Substitutions in a minibinder against the antitoxin HigA

The surface of HigA that this binder covers consists of a lysine-bearing N-terminal tail and adjoining helices, where nonpolar side chains lie among glutamates and arginines. HigA is the antidote protein of a bacterial addiction module.

The target sequence: MKKIPNVHPGEILYEEFLLPMNITAYRLAKETKLNPTRISEIIHGKRGISADTALRFSKFFGNSVEFWMGIQDEYEIREERERISSELKEIKNYKELINA

The 93-residue starting binder: MSEVEELLKKAKELADELDDENLREFFANQIEKAGSKVPEVVASGDEELLEKMEELKKELEEIVENPDFSKAAKKLKVVLMMYTATFNAKLNQ

Computed backbone of the complex, before any changes:
């Protein structure tokens, strides 16, 4: 079965924003007043997008902060779902417990 | 049904063929959210929102026409989340 990879927000930033706009990571860091190392870590999937970073990206790119927070949240939820899947299967919905 | 709503329906059909139940549910939810905003955007008459709706249409056309939907799924996620957030922010101003 072909599995669709979980897409880190940094890949979205790079492929959907920086590359098409011809903006370097260094330029993004300068314009958003962020440390270039932080931008590099985001792009390479080593760091997530914090609310502080999402606000700065929202201002610079002109899209909503909810977009940046949303793709970060979706990424984390999918990563965690896979990591704790066994434990999740053992947690019962409260409605199942009411009839016990 | 608008052109965007028809494209969203087609995208839903493609996403429903994915092997991952969580991805099918994710796309179903995101498509429903985006679709629920289409009538509100049209009724608003707001030129900026209508321009964004046209952009969404063009992105969806490219996505549903991609013969390899597993490659297009990444783009679909970005498009649905980005435009839904844009519509929500502007409609709730």
């Amino acid at each position: 079965m072909k599995k669709i990879p979980n897409v880190h927000p940094g890949e979205i930033l790079y492929e959907e924003f920086l590359l098409p706009m011809n903006i370097t990571a260094y330029r993004l860091a300068k314009e958003t007043k962020l440390n270039p190392t932080r931008i590099s870590e985001i792009i390479h999937g080593k760091r997530g997008i914090s609310a502080d970073t999402a606000l700065r990206f929202s201002k610079f790119f002109g899209n909503s902060v909810e977009f940046w927070m949303g793709i970060q949240d979706e990424y984390e939820i999918r990563e965690e779902r896979e990591r704790i899947s066994s434990e999740l299967k053992e947690i019962k919905n409260y409605k199942e417990l009411i009839n016990a | 049904m608008s052109e965007v709503e028809e494209l969203l329906k087609k995208a839903k059909e493609l996403a429903d063929e994915l092997d991952d139940e969580n991805l099918r549910e994710f796309f179903a939810n995101q498509i429903e959210k985006a679709g629920s905003k289409v009538p509100e955007v049209v009724a608003s008459g707001d030129e900026e929102l209508l321009e964004k709706m046209e952009e969404l249409k063009k992105e969806l056309e490219e996505i549903v026409e991609n013969p390899d939907f597993s490659k297009a799924a990444k783009k679909l996620k970005v498009v649905l989340m980005m435009y839904t957030a844009t519509f929500n922010a502007k409609l709730n101003q």

All structures and effects described here come from computation, with none measured by experiment. Each variant is made from the best design so far and compared with it. Residues belong to the binder unless marked as HigA's.

Glutamine in place of Asn22, leucine in place of Ser70 and arginine in place of Val78 together rank worse. In the starting design, Val78 on helix 4 rests against HigA's Ile12, Glu16 and Phe67. A long, charged arginine may fit that largely greasy spot poorly, but the variant has no reliable pose, and the other substitutions could contribute.

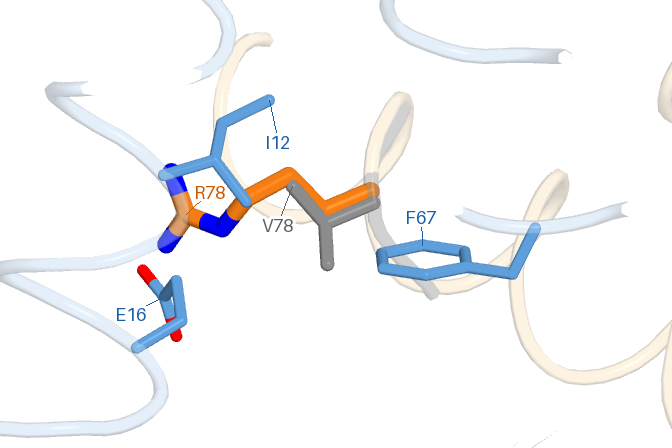
Arginine (orange) in place of Val78 (gray), overlaid on the earlier pose, with HigA's Ile12, Glu16 and Phe67 (blue). In every panel, a dashed line is a polar contact in that particular model; only those that persist from model to model count as bonds in the text.

Asparagine in place of Asp19 is predicted to be severely damaging. This loop aspartate lies against HigA's Met1, and with asparagine the binder cannot be placed confidently. The two are similar in size, so negative charge near the tail's lysines may be what matters.

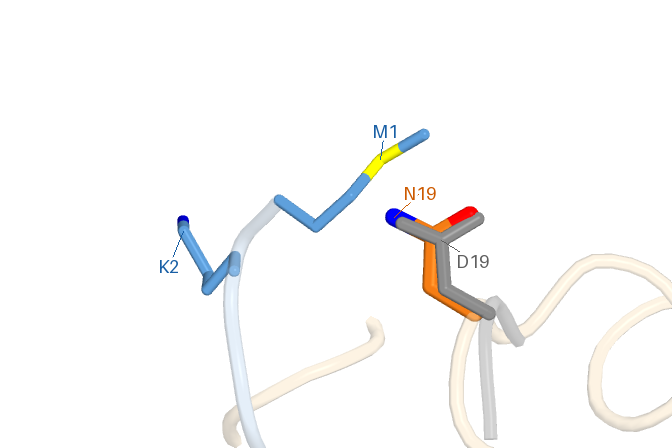
Asparagine in place of Asp19, overlaid on the earlier pose beside HigA's Met1 and Lys2.

Glutamate in place of Asp19, with aspartate in place of Ser70, ranks far worse. Ser70 originally grazes HigA's Lys2 and Ile4. Position 19 keeps its charge, yet no dependable complex emerges, and the contacts do not explain why.

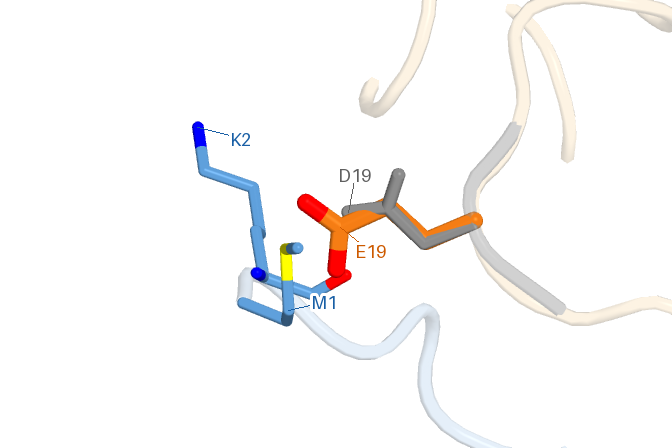
Glutamate in place of Asp19, overlaid on the earlier pose beside HigA's Met1 and Lys2.

Glutamate in place of Asn22 is predicted to be tolerated, without gain. The asparagine on helix 2 touches HigA's Arg81; glutamate forms salt bridges with HigA's Arg78 and Arg81, and Asp20 also pairs with the former. The cost of shedding water may cancel the attraction. Asn22 stays.

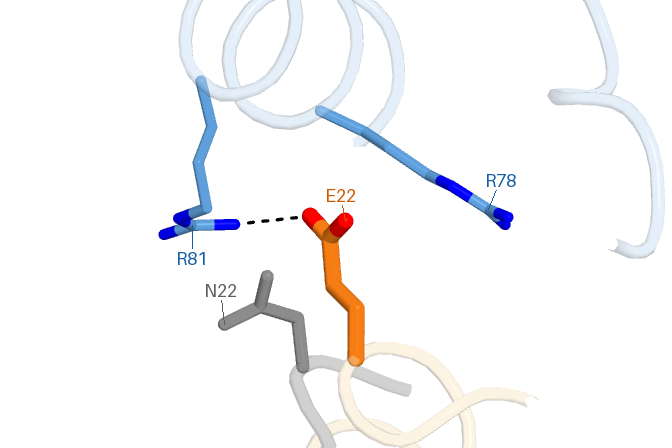
Glutamate in place of Asn22, with HigA's Arg78 and Arg81.

With arginine in place of both Ser70 and Lys74, the predicted effect is strongly negative. Lys74 lies along HigA's Val7 and pairs with its Glu11 and Glu15, whereas the variant's placement is uncertain. Arginine's broader tip may disturb that arrangement, or a positive charge at 70 may repel the tail.

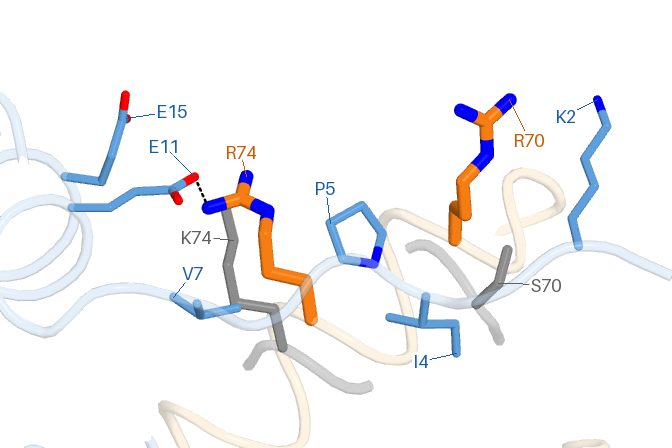
Arginines in place of Ser70 and Lys74, with HigA's Lys2, Val7, Glu11 and Glu15.

Phenylalanine in place of Asn22, leucine in place of Met81 and aspartate in place of Thr86 rank about level and are not kept. The ring adds contact with HigA's Ile77 and Arg78, and Asp86 brushes HigA's Asn63 and Ser64. Leucine retains methionine's contacts with HigA's Phe67 and Ile71 but misses its Gly70. Gains and losses may offset each other.

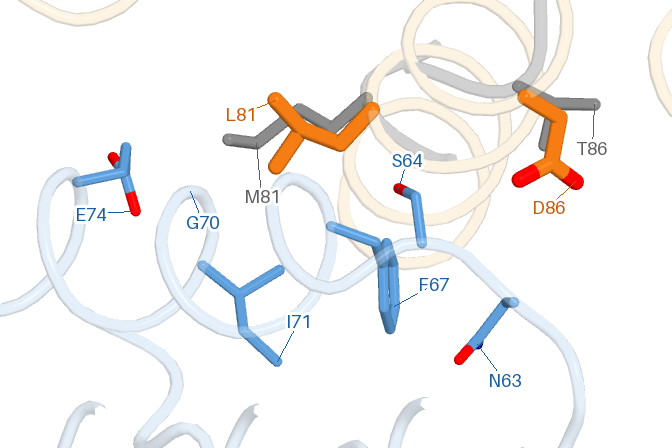
Leucine in place of Met81 and aspartate in place of Thr86, with HigA's Asn63, Ser64, Phe67 and Ile71.

Valine in place of Leu18, with alanine in place of Asp68, is computed to be unfavorable. Both are loop residues: Leu18 leans on HigA's Ile4, and Asp68 just reaches HigA's Lys2. Shorter reach or lost charge could be responsible, though there is no trustworthy pose to check.

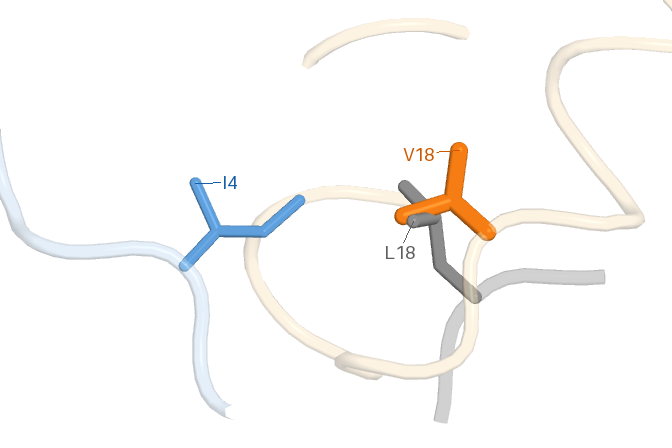
Valine in place of Leu18, overlaid on the earlier pose beside HigA's Ile4.

Asparagine in place of Asp20 and arginine in place of Lys77 are predicted to weaken binding. Asp20 skims HigA's Arg78, while Lys77 forms a salt bridge with HigA's Glu74. The variant docks ambiguously, perhaps because one charge is removed and the other reshaped.

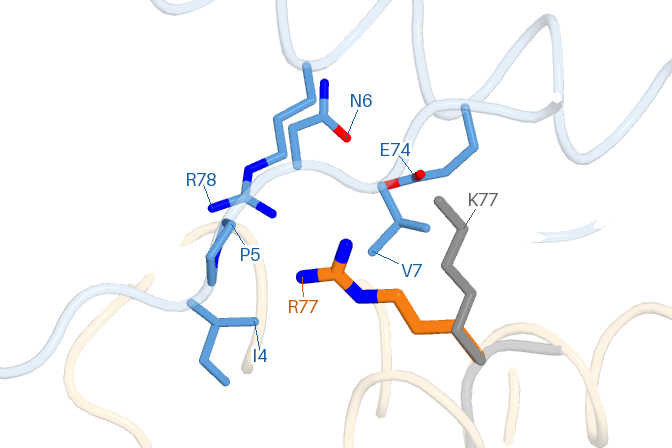
Arginine in place of Lys77, overlaid on the earlier pose near HigA's Val7, Glu74 and Arg78.

Valine in place of Lys74, with asparagine in place of Val78, ranks far worse. No convincing pose remains. Valine cannot reproduce the salt bridges to HigA's Glu11 and Glu15, and asparagine brings a polar amide to the spot facing HigA's Ile12 and Phe67. Either could be costly.

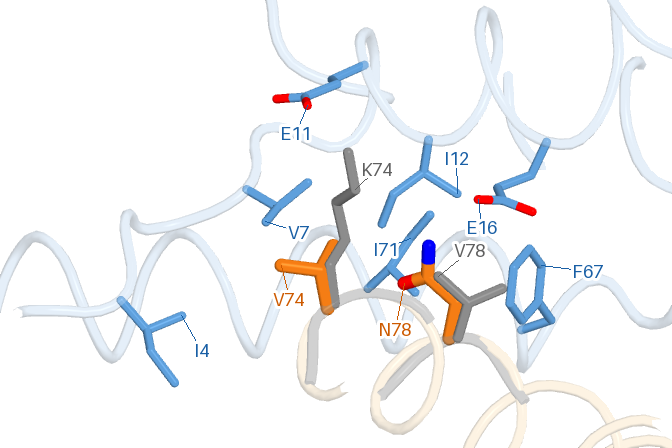
Valine in place of Lys74 and asparagine in place of Val78, overlaid on the earlier pose with HigA's Glu11, Ile12 and Phe67.

Lysine in place of Leu18 has a large negative predicted effect. Leucine offers HigA's Ile4 a branched hydrocarbon partner, and with lysine the binding mode is unresolved. This lone substitution suggests that the position needs nonpolar packing, and that positive charge suits the basic tail poorly.

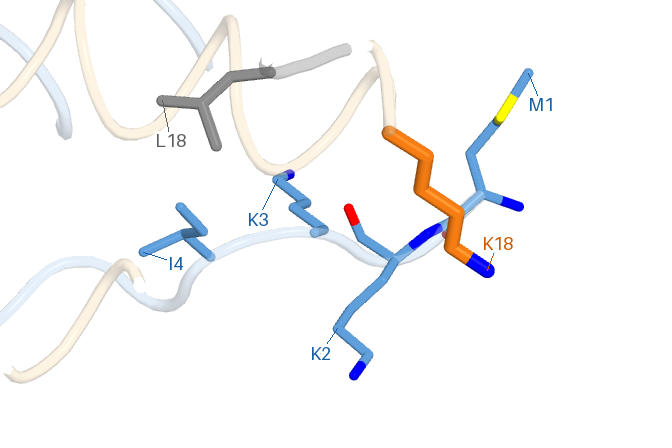
Lysine in place of Leu18, overlaid on the earlier pose with HigA's Lys2, Lys3 and Ile4.

Phenylalanine in place of Met81 is predicted to strengthen binding and is carried forward. The ring keeps methionine's contacts with HigA's Phe67, Gly70 and Ile71 and extends to its Glu74. Glycine leaves a hollow on a helix surface, which a flat, rigid ring plausibly fills better. Elsewhere, Asp19 gains contact with HigA's Lys3, and Val78 loses HigA's Glu16.

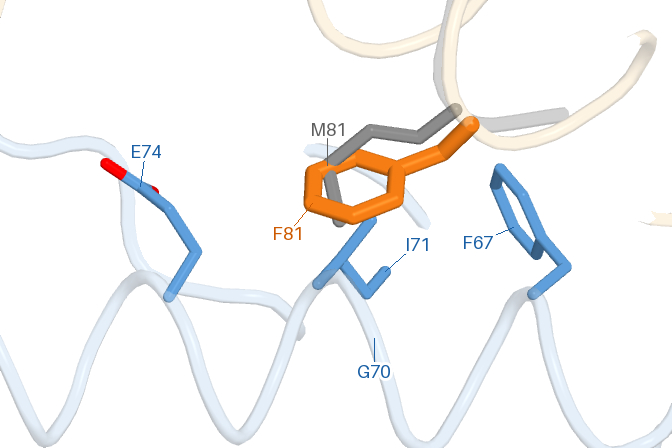
Phenylalanine in place of Met81, with HigA's Phe67, Gly70, Ile71 and Glu74.

Serine in place of Asp16, glycine in place of Lys75 and arginine in place of Lys77 are computed to be highly unfavorable. Asp16 hardly meets HigA's Met1, but the lysines pair with HigA's Glu16 and Glu74. Glycine removes one pairing and may loosen helix 4, although the variant's structure is too uncertain to confirm this.

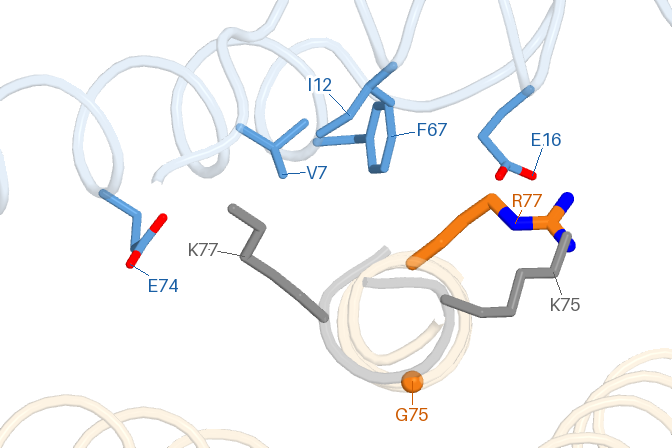
Glycine in place of Lys75 and arginine in place of Lys77, overlaid on the earlier pose with HigA's Glu16 and Glu74.

Phenylalanine in place of Met82 ranks far worse. Methionine nestles against HigA's Phe17 and Phe67, and the ring yields no credible complex. Unlike its neighbor, this position probably needs a flexible chain that can bend around the target's aromatic groups.

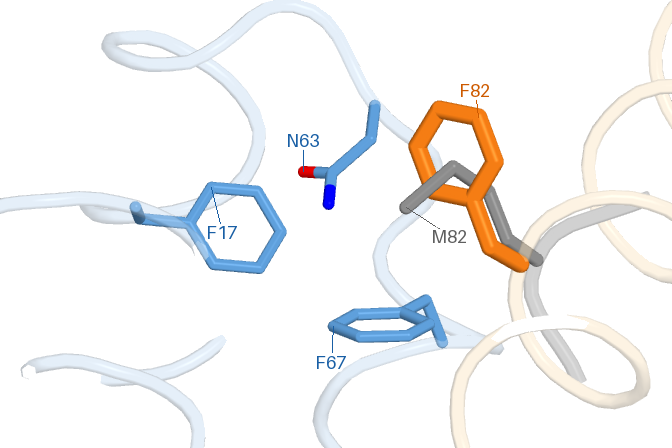
Phenylalanine in place of Met82, with HigA's Phe17, Asn63 and Phe67.

Glutamate in place of Asp19 and isoleucine in place of Ala73 are predicted to be advantageous, and both are kept. Glutamate packs less on HigA's Lys2 but preserves the backbone hydrogen bond to it, along with contacts to HigA's Met1 and Lys3. Isoleucine presents more hydrocarbon to HigA's Ile4, a possible source of the gain, though neither substitution is isolated. The earlier setback with Glu19 may therefore reflect the accompanying Asp70 or the different background.

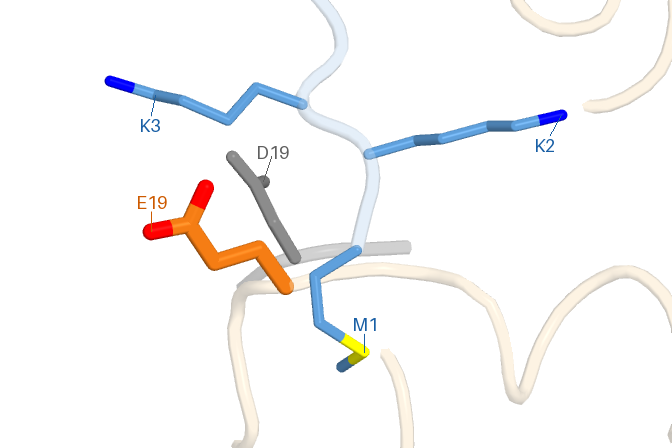
Glutamate in place of Asp19, with HigA's Met1, Lys2 and Lys3.

For tyrosine in place of Phe27 with glycine in place of Ala85, the predicted effect is positive, making this the best design so far. Neither ring at 27 consistently touches the target. Alanine brushes HigA's Ser64, Glu66 and Phe67, glycine only the serine, and Met82 now reaches HigA's Asn63. Losing the methyl group might let helix 4 settle closer, but the evidence is thin.

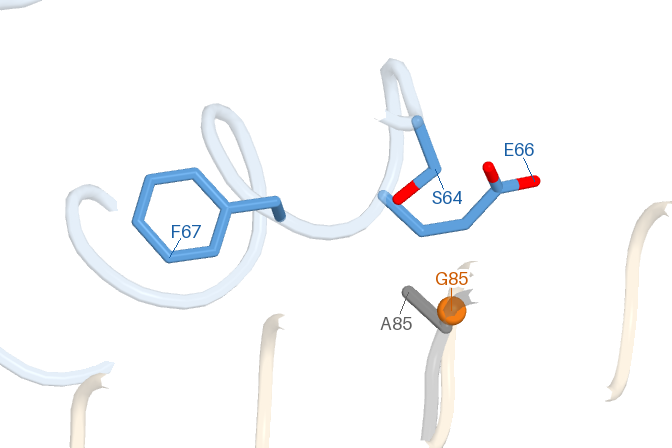
Glycine in place of Ala85, with HigA's Ser64, Glu66 and Phe67.

Leucine in place of Ala34, isoleucine in place of Val38 and glutamate in place of Ser70 rank better, and all are retained. Where serine only grazes HigA's Ile4 and Pro5, the longer glutamate rests against the proline. Positions 34 and 38 on helix 2 make no lasting target contact, so any contribution presumably comes through the binder's own fold.

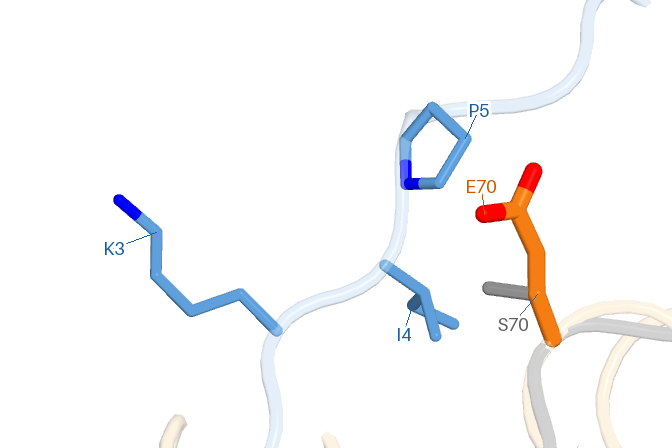
Glutamate in place of Ser70, with HigA's Lys3, Ile4 and Pro5.

Alanine in place of Val78 is predicted to weaken binding greatly. Valine fits against HigA's Ile12 and Phe67, whereas alanine loses the first and scarcely reaches the second. Removing two methyl groups probably leaves a gap in the nonpolar center of the interface.

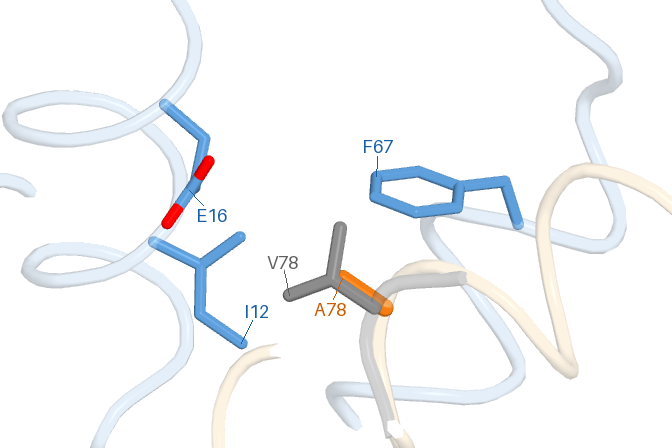
Alanine in place of Val78, with HigA's Ile12, Glu16 and Phe67.

Glutamate in place of Asp16, isoleucine in place of Leu18 and glutamine in place of Leu23 are computed to be roughly neutral and are not adopted. Each keeps its predecessor's partners, with Ile18 still on HigA's Ile4. Glutamine adds a hydrogen bond to HigA's Glu74, but Lys77 stops packing against that residue, which may be an even trade.

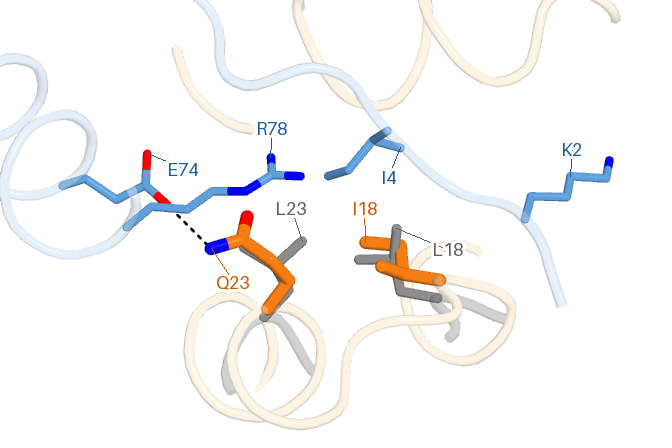
Isoleucine in place of Leu18 and glutamine in place of Leu23, with HigA's Ile4, Glu74 and Arg78.

The best design overall carries Glu19, Tyr27, Leu34, Ile38, Glu70, Ile73, Phe81 and Gly85. It ranks far better than the start and has a confidently predicted interface.

Its sequence: MSEVEELLKKAKELADELEDENLREFYANQIEKLGSKIPEVVASGDEELLEKMEELKKELEEIVENPDFEKAIKKLKVVLFMYTGTFNAKLNQ

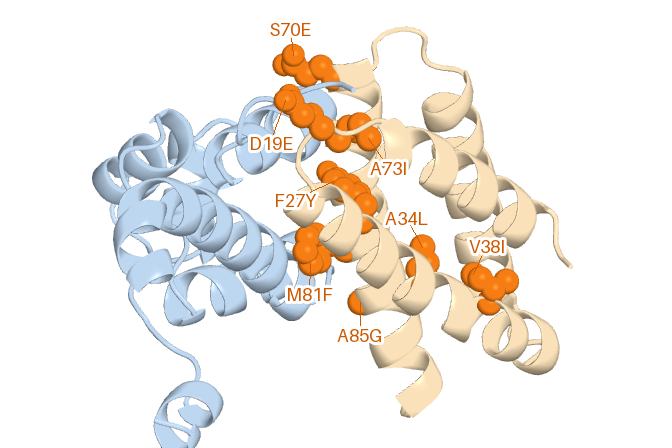
The final complex, with HigA pale blue, the binder pale orange and the substituted side chains as orange spheres.

Against HigA, the predictions favor a closely fitted nonpolar center on helix 4: valine at 78 against the target's Ile12 and Phe67, an aromatic ring at 81 over its Gly70 and Ile71, and flexible methionine at 82 beside its Phe17. Along the tail, they favor aliphatic side chains at 18 and 73 around HigA's Ile4 and an acidic residue at 19, with glutamate at 70 supported only in combination. Lysines at 74, 75 and 77 pair with the target's glutamates and appear worth keeping, although none is changed alone.

The predictions argue against shrinking Val78, putting a ring at 82, placing lysine at 18 or neutralizing position 19. Extra salt bridges to HigA's Arg78 and Arg81 bring no computed benefit.